# Fitting an antibody to the charges and backbone of VapC9

The site on this archaeal VapC9 PIN-like domain-containing protein poses a mixed chemical problem. Long, positively charged arginines lie near hydrophobic side chains and proline-containing loops, and a binder must compensate for the water it strips from any polar group it covers. Our binder is an antibody Fv, made of heavy-chain and light-chain variable domains. Every structure and binding outcome here is a computer prediction, not a measurement.

Target sequence: MALSAGEPVPDLLIDACGWVAVVDARINIDLEIERTIGPANWILPAQAKEEIERLAKARNDLLLDLLTTRVTVIDSEDGHTDDVLVHLAQRLEAPVLTVDKNLKRRLTAVGCAYLEVVRDRSLRLVD

Starting design: VH: QITLKESGPTLVKPTQTLTLTCTFSGFSRNKPLVVFSWIRQPPGKALEWLASIWLKGGKYYNPSLKSRLTVTKDTSKNQVVLTMTNMDPVDTATYYCARGRYLLPAYWGQGTLVTVSS VL: DIQMTQSPSSLSTSVGDRVTITCRASQDIGIGVAWYQQKPGKAPKLLIYDADVLQSGVASRFSGSGSGTDFTFTISSLQPEDVATYFCQQYYSLPLTFGQGTKLEIK

Structure prediction before any mutation:
Amino acid sequence: MALSAGEPVPDLLIDACGWVAVVDARINIDLEIERTIGPANWILPAQAKEEIERLAKARNDLLLDLLTTRVTVIDSEDGHTDDVLVHLAQRLEAPVLTVDKNLKRRLTAVGCAYLEVVRDRSLRLVD
Amino acid sequence: QITLKESGPTLVKPTQTLTLTCTFSGFSRNKPLVVFSWIRQPPGKALEWLASIWLKGGKYYNPSLKSRLTVTKDTSKNQVVLTMTNMDPVDTATYYCARGRYLLPAYWGQGTLVTVSS
Amino acid sequence: DIQMTQSPSSLSTSVGDRVTITCRASQDIGIGVAWYQQKPGKAPKLLIYDADVLQSGVASRFSGSGSGTDFTFTISSLQPEDVATYFCQQYYSLPLTFGQGTKLEIK
Repeated sequence: MALSAGEPVPDLLIDACGWVAVVDARINIDLEIERTIGPANWILPAQAKEEIERLAKARNDLLLDLLTTRVTVIDSEDGHTDDVLVHLAQRLEAPVLTVDKNLKRRLTAVGCAYLEVVRDRSLRLVD
Repeated sequence: QITLKESGPTLVKPTQTLTLTCTFSGFSRNKPLVVFSWIRQPPGKALEWLASIWLKGGKYYNPSLKSRLTVTKDTSKNQVVLTMTNMDPVDTATYYCARGRYLLPAYWGQGTLVTVSS
Repeated sequence: DIQMTQSPSSLSTSVGDRVTITCRASQDIGIGVAWYQQKPGKAPKLLIYDADVLQSGVASRFSGSGSGTDFTFTISSLQPEDVATYFCQQYYSLPLTFGQGTKLEIK
């Protein structure tokens, strides 16, 4: 049986800058996520949701808002977005979609994976 | 160093069920993004993907063969097992186990030739 | 299913020559292509992934390029040990599919 109801799938944590990069590159996010990590539960920290909402308003960009219909929002963690993302990545054993170089270094230092945008067209898993 | 070794019968009669075991070693971490794949190659023909299994239990099967395939894992024994029912002579092939960067088969076992004949 | 059409089906060249093999995908697959070398009786060996990334431990004379639907694999200077069959493979979407292969021989 292929993947079905009740089968566990990995979580994917979404950083605001990662989502912006996906939208700007016009990546087929569903196929690229499936290609790299398989079906995943998309998780967005409340802090990252706020960043995306501010960016969407400032850019007048409705595509950024479409993320909020796709994710489970987690609002149980206090603190700066990067700190929350590192903590959640460790706890959930989940990769983070991000293009932030400092966050990538922090994730690598604690043994966590990330998805990055490459050649403005595709995602790459770095683990 | 990652190694994979396929084991199981080399001769199977038509209609029988094939069970192959992939035993792997040399990995130092058990991560949820580890994927194992079964791939076969009929003599002189292209490779054909059969199934993949995620360490966390997710599974994908080739739709053309899905009703005949089952893949399972036993992480305590470092094993992935493929079961294929109702074998036919057209299923004669070398069967490979592979481990990958997610769904990319990057590290391959040596393969085991399975011949299906009366 | 995504078809991978590989050309040429066979190629005979001399040591030191530049070898070029192409694959065309039946739809846009971004950079989701890999190239393998397979010698008789052996498992495939991954050479190139993500279209142009050299796998660790692979000689620098091997390279790849392309994105979208058209992909190229190159051996910059053919060596005797490079006699093998070469495949492309897409891993953009399931089912994973492989090219039929290019048999490379030395004159």

Residues are numbered sequentially along each chain, not by an antibody convention. Each mutant is built from the best design so far and compared with it.

## The light chain and the target's arginines

Introducing light-chain Asp52→Phe is predicted to lower binding to the target. The aspartate, in the binding loop CDR-L2, forms a salt bridge with target Arg119, pairing opposite charges. Phenylalanine has no charge to offer, which may explain the loss, although the model cannot place this mutant reliably. Asp52 stays.

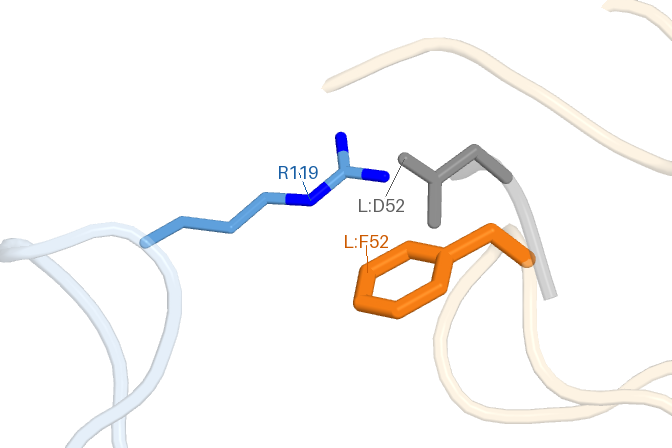
Light-chain Asp52→Phe is shown beside target Arg119, with the old side chain gray, the new one orange and target residues blue. Only one of the repeated predictions is pictured each time, with dashes for its possible hydrogen bonds; some don't hold up in repeat predictions, and the text doesn't count them.

If we introduce light-chain Asp52→Trp, we can expect looser binding. The carboxylate that pairs with target Arg119 is again removed, and the new contacts are uncertain. Aromatic rings can stack against arginine, but neither ring tried here seems to replace the charge pair, so we keep the aspartate.

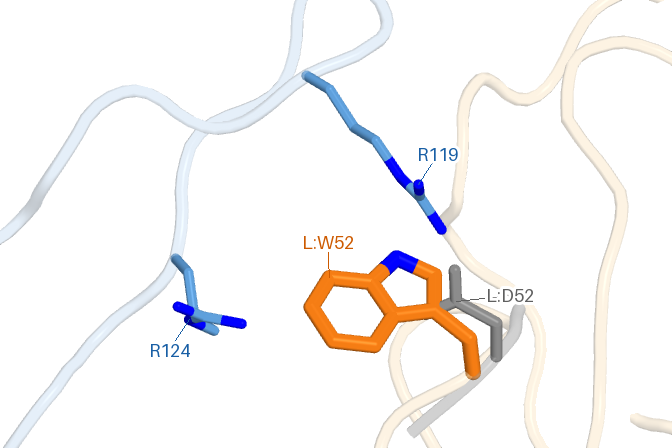
Light-chain Asp52→Trp is shown with target Arg119 and Arg124.

As for light-chain Asp50→Asn with light-chain Tyr92→Glu, the binder ends up binding far worse in the prediction. Asp50 forms salt bridges with target Arg35 and Arg124, while Tyr92, in CDR-L3, rests against target Leu31 and Arg35. Asparagine keeps roughly the aspartate's shape without its charge, and glutamate gives up the tyrosine's ring. The mutant has no dependable structure, and either edit could be responsible. Both are dropped.

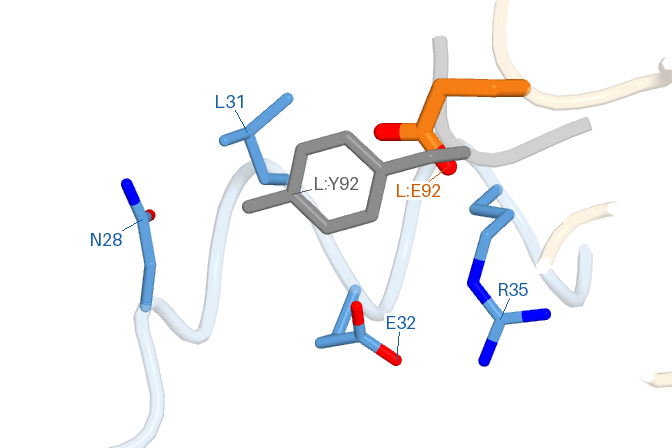
Light-chain Tyr92→Glu is shown with target Asn28, Leu31, Glu32 and Arg35.

What light-chain Asp50→Lys and light-chain Tyr91→Asn together do to predicted binding is weaken it greatly. Lysine puts a positive charge where aspartate pairs with target Arg35 and Arg124, and asparagine removes a CDR-L3 ring that lies against that same Arg35. Repulsion and lost packing are both plausible, but the mutant's placement is unresolved. Neither edit is kept.

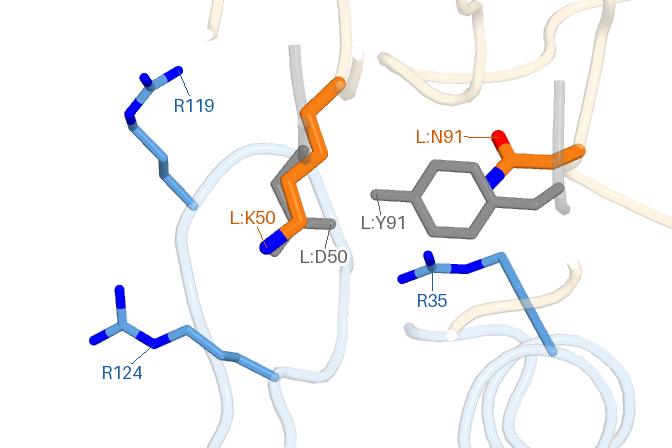
Light-chain Asp50→Lys and Tyr91→Asn are shown with target Arg35, Arg119 and Arg124.

## CDR-H2 and CDR-L1 at the flanks

It would seem that heavy-chain Gly57→Leu leaves predicted affinity lower. This CDR-H2 glycine only grazes target Glu7, and the leucine's contacts cannot be assigned, so contacts explain little. Glycine permits backbone angles that other residues resist, and the loop may need that freedom. Gly57 remains.

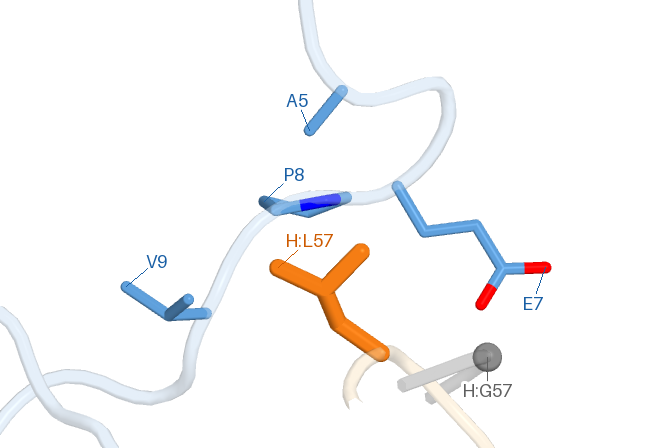
Heavy-chain Gly57→Leu is shown with target Ala5, Glu7, Pro8 and Val9.

Once the light-chain Ile31→Glu mutant is considered, binding is expected to decrease relative to the best design so far. The CDR-L1 isoleucine sits against target Arg119 and Ser122. An acid near arginine looks attractive, but the model finds no convincing arrangement for it. Isoleucine's compact nonpolar surface may be worth more here than another charge, and it is retained.

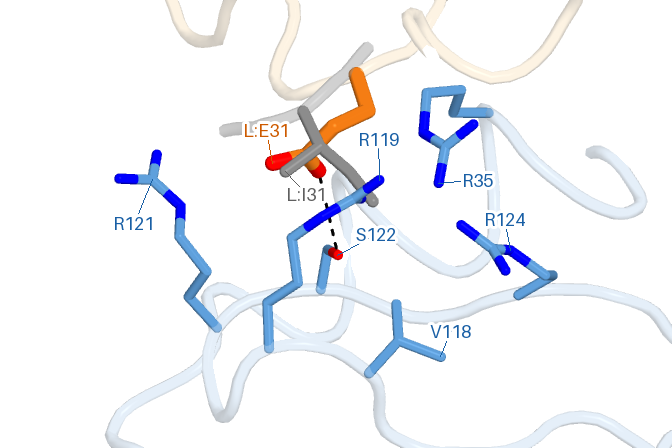
Light-chain Ile31→Glu is shown among target residues including Arg35, Arg119, Ser122 and Arg124.

Introducing heavy-chain Gly57→Lys with light-chain Ile31→Trp is predicted to lower binding sharply. Both edits add bulk, one where glycine skims target Glu7 and the other where isoleucine meets target Arg119 and Ser122. The resulting complex is too uncertain to read, and this mutant alone cannot divide the blame. The starting design remains the best so far.

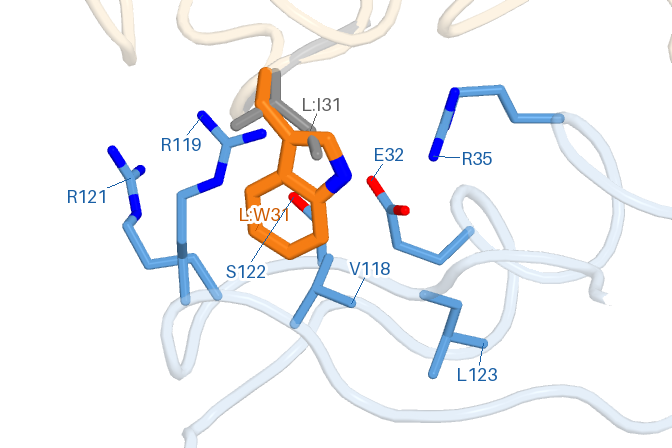
Light-chain Ile31→Trp, overlaid on the earlier design's pose, is shown near target Arg35, Arg119, Arg121 and Ser122.

## The first binding loop of each chain

If we introduce heavy-chain Pro32→Ser, what we see is tighter predicted binding. The CDR-H1 proline simply leans on target Glu93, whereas serine makes a hydrogen bond to that residue's backbone. Elsewhere, light-chain Asp50 gains packing against target Arg124. Unlike proline, serine can donate hydrogen bonds, which probably suits this accessible piece of backbone. The edit is carried forward.

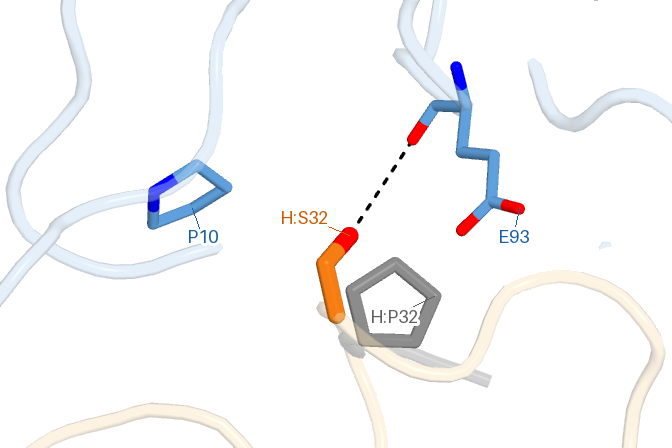
Heavy-chain Pro32→Ser is shown with target Pro10 and Glu93.

As for light-chain Gly32→Glu, the binder is predicted to end up binding much worse. This CDR-L1 glycine lies just within reach of target Arg35, so glutamate might seem well placed for a salt bridge, yet no reliable complex emerges. A glycine near the target can mark a spot with little room for a side chain, which may be the case here. The edit is discarded.

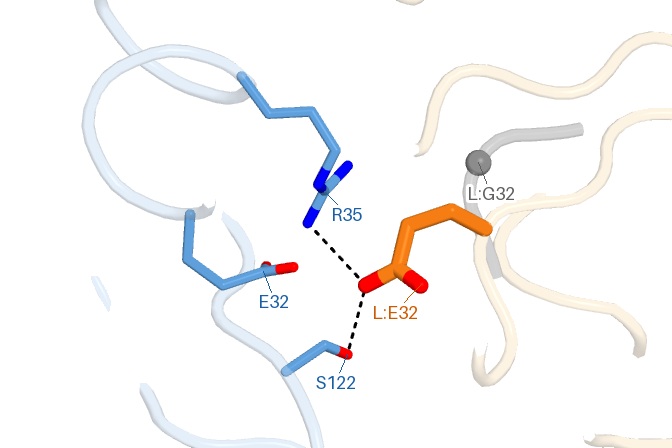
Light-chain Gly32→Glu is shown with the target's Glu32, Arg35 and Ser122.

What light-chain Ile31→Trp does on its own is weaken computed binding severely. Isoleucine's packing against target Arg119 and Ser122 gives way to an undetermined arrangement, perhaps because the large indole ring fits poorly. Tryptophan could therefore account for much of the earlier loss alongside heavy-chain Gly57→Lys, though that does not clear the lysine. Ile31 stays.

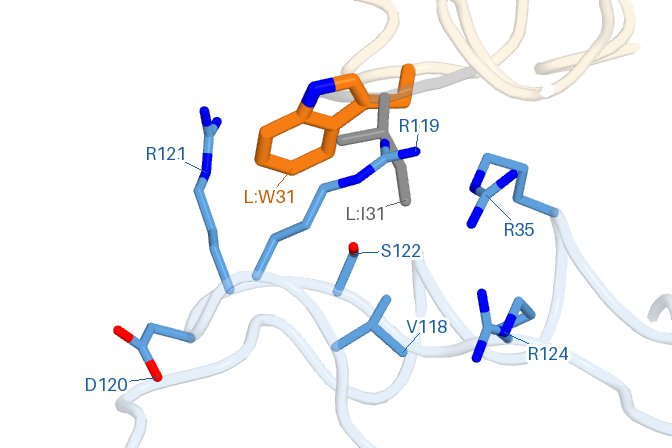
Light-chain Ile31→Trp is shown among target residues including Arg119, Asp120, Arg121 and Ser122.

## CDR-H2 and the target's proline loops

It would seem that heavy-chain Trp54→Asn leaves predicted affinity far higher. Tryptophan lies against target Ile37 and Gly38, while asparagine only brushes target Pro8. Other contacts shift too. Heavy-chain Lys56 gives up its salt bridge with target Glu93 and settles against target Pro8 and Pro10, and heavy-chain Tyr102 trades target Thr36 for Pro39.

A reasonable inference is that the bulky ring keeps the surrounding loops from seating well. A residue can touch the target and still cost the interface more than it contributes. This mutant becomes the best design so far.

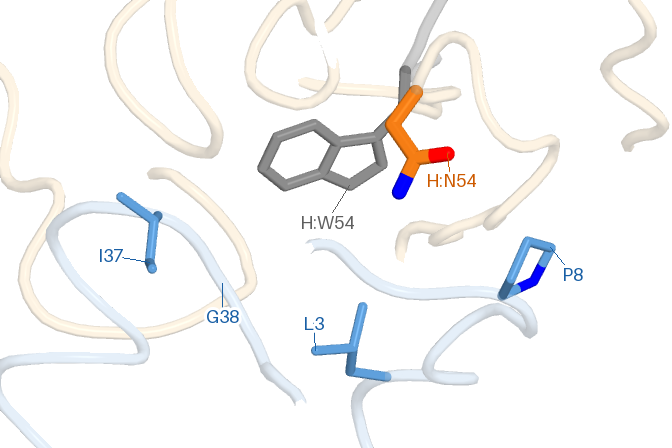
Heavy-chain Trp54→Asn is shown with target Leu3, Pro8, Ile37 and Gly38.

## The arginine patch and the interface margins

Once light-chain Gly32→Ser and light-chain Asp50→Thr are considered together, binding is expected to fall far below that of the best design so far. Serine turns glycine's glancing contact with target Arg35 into a hydrogen bond. Threonine, however, loses the aspartate's salt bridges to target Arg35 and Arg124, and scarcely reaches target Arg119 and Arg124. The lost charge is the likelier cause, though serine's effect is not isolated. Both edits are dropped.

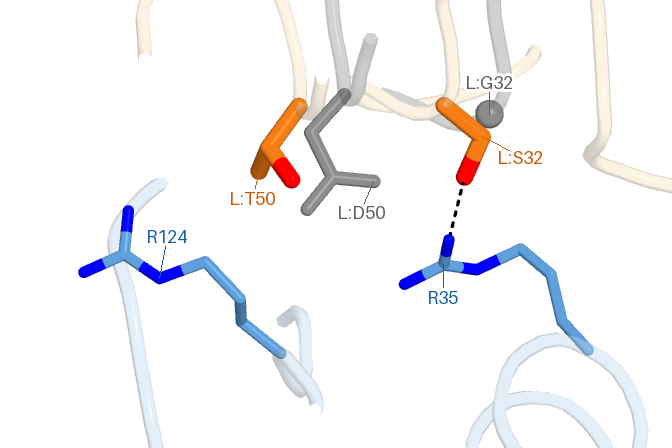
Light-chain Asp50→Thr and Gly32→Ser are shown with target Arg35 and Arg124.

Introducing heavy-chain Ser28→Ile with light-chain Leu96→Pro is predicted to raise binding. These positions, in CDR-H1 and CDR-L3 respectively, make no persistent contact with the target before or after, so contacts do not explain the gain. An effect on loop shape is possible. Both edits are carried forward, with neither credited alone.

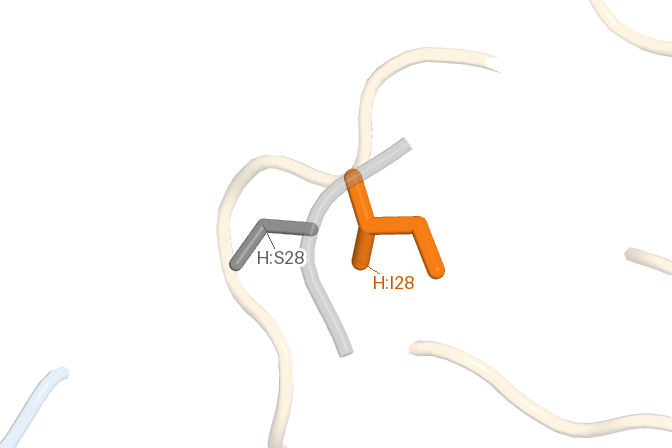
Heavy-chain Ser28→Ile is shown with no target residue close enough to draw.

If we introduce heavy-chain Gly58→Ser with light-chain Asp50→Ser, the model gives much looser binding. The heavy-chain serine, in CDR-H2, makes fuller contact with target Pro8 than glycine does. The light-chain serine exchanges salt bridges to target Arg35 and Arg124 for faint contact with target Arg35 and Arg119.

The losses also spread. Light-chain Asp52 loses a salt bridge with target Arg124, and heavy-chain Arg29 and Lys56 lose hydrogen bonds to the target backbone at Asp127 and Val9, respectively. Light-chain Asp50 may help position the whole Fv, although the heavy-chain edit could contribute. Neither edit is kept.

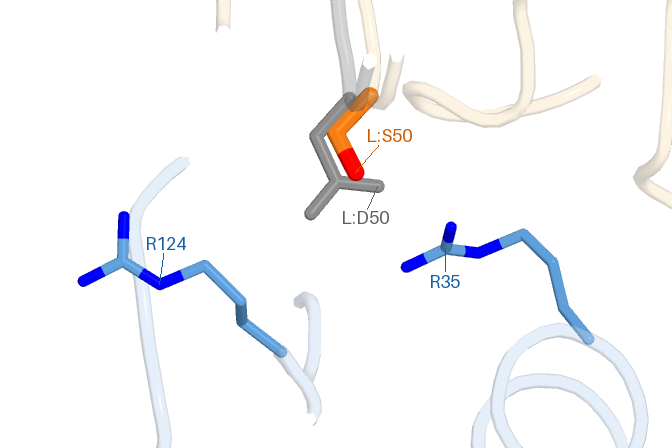
Light-chain Asp50→Ser is shown with target Arg35 and Arg124.

## Packing surfaces on both chains

As for heavy-chain Asn54→Leu, the binder is predicted to bind about as well as before. In the best design so far, asparagine hydrogen-bonds to the backbone of target Pro8, while leucine instead rests on target Pro10. Heavy-chain Lys56 regains its salt bridge with target Glu93 but loses its hydrogen bond to the backbone of target Val9, and heavy-chain Tyr60 picks up target Ala2 and Leu3.

Since polar and nonpolar side chains of similar size do comparably well, the earlier gain here probably comes from removing tryptophan's bulk. Asparagine stays.

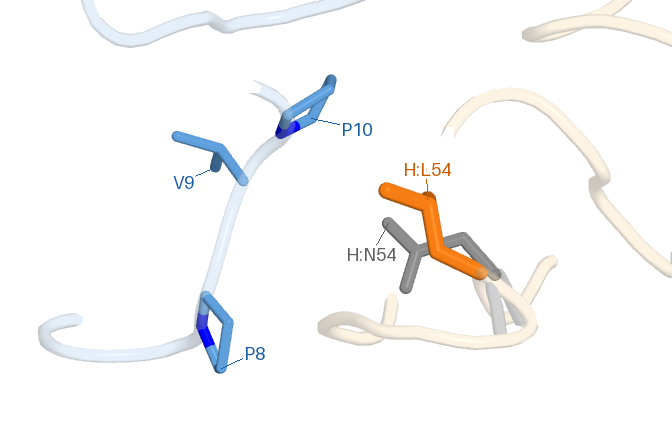
Heavy-chain Asn54→Leu is shown with target Pro8, Val9 and Pro10.

What heavy-chain Tyr102→Trp does to modelled binding is leave it about as is. The CDR-H3 tyrosine covers target Glu34, Ile37, Gly38 and Pro39. Tryptophan covers much the same stretch, adds target Arg35 and hydrogen-bonds to the backbone of target Glu34. This surface appears to accept either ring, and the new hydrogen bond brings no clear benefit. We keep tyrosine.

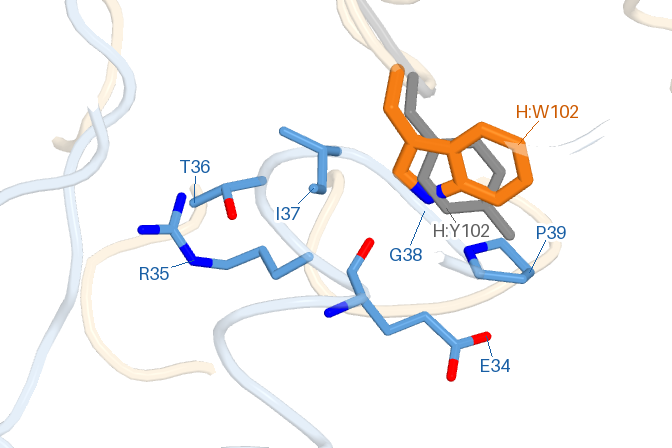
Heavy-chain Tyr102→Trp is shown along the target segment from Glu34 to Pro39.

It would seem that heavy-chain Gly58→Pro with light-chain Ile31→Trp leaves computed affinity far lower. Proline presses against target Pro8 and Val9, where glycine hardly meets Pro8. Tryptophan reaches target Arg119 and Arg121 as well as Ser122, the isoleucine's partner, and light-chain Asp50 gains a backbone hydrogen bond with target Arg119.

However, heavy-chain Asn54 and Lys56 lose their hydrogen bonds to the target backbone at Pro8 and Val9, and heavy-chain Tyr60 leaves target Pro39. The added bulk may displace more useful contacts. Because the tryptophan is already unfavorable alone, proline's share is unknown. Both edits are dropped.

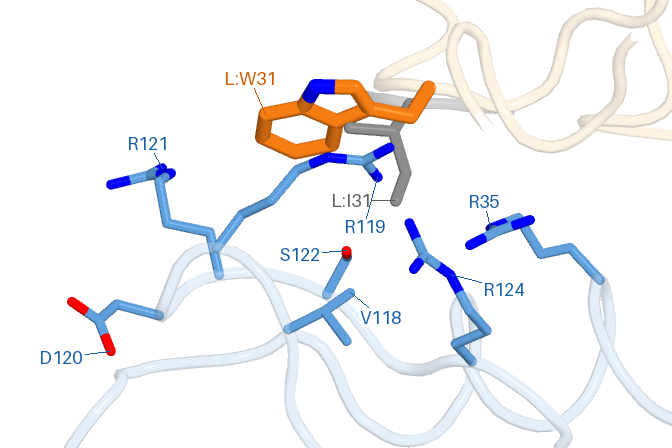
Light-chain Ile31→Trp is shown with nearby target residues including Arg119, Arg121 and Ser122.

## The interface as a whole

The best design overall carries heavy-chain Ser28→Ile, Pro32→Ser and Trp54→Asn, together with light-chain Leu96→Pro. It is predicted to bind far better than the starting design, and its interface is modelled with confidence.

Final design: VH: QITLKESGPTLVKPTQTLTLTCTFSGFIRNKSLVVFSWIRQPPGKALEWLASINLKGGKYYNPSLKSRLTVTKDTSKNQVVLTMTNMDPVDTATYYCARGRYLLPAYWGQGTLVTVSS VL: DIQMTQSPSSLSTSVGDRVTITCRASQDIGIGVAWYQQKPGKAPKLLIYDADVLQSGVASRFSGSGSGTDFTFTISSLQPEDVATYFCQQYYSLPPTFGQGTKLEIK

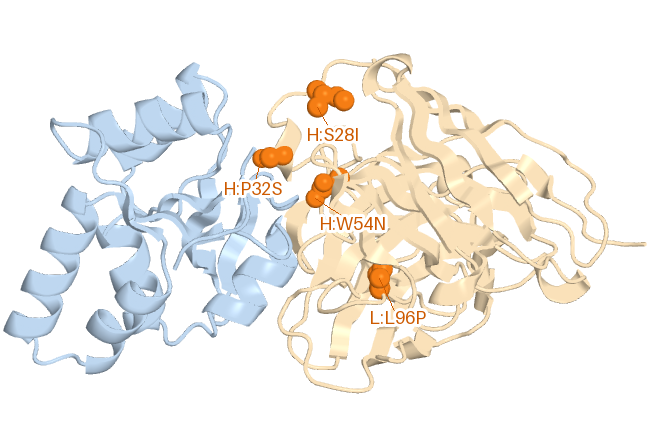
The whole final complex is shown with the target pale blue, the binder pale orange and the side chains that differ from the start as orange spheres.

On the light chain, the predictions favor aspartates at positions 50 and 52, facing target Arg35, Arg119 and Arg124. Aromatic replacements for Asp52 do worse, and every mutant lacking Asp50 does far worse, though each also carries another edit. Light-chain Tyr91 supplies a ring against target Arg35. Extra acid is not welcome everywhere: the predictions prefer light-chain Ile31 to glutamate or tryptophan, and light-chain Gly32 to glutamate.

On the heavy chain, they favor modest side chains near the target's backbone. Position 32 suits a small hydrogen-bonding serine beside target Glu93, position 54 suits a medium-sized asparagine or leucine, and position 57 does better as glycine than leucine. Position 102 accepts tyrosine or tryptophan. Heavy-chain Arg29, Lys56 and Arg101 also hydrogen-bond to the target backbone, and heavy-chain Leu33 covers the target's hydrophobic Ile37, Pro95 and Leu125, but no mutant tests those binder positions.

Overall, the predictions favor preserving the charge pairs at the target's arginines, leaving room for the heavy chain to reach the target's backbone, and avoiding tryptophan's bulk at heavy-chain position 54 and light-chain position 31.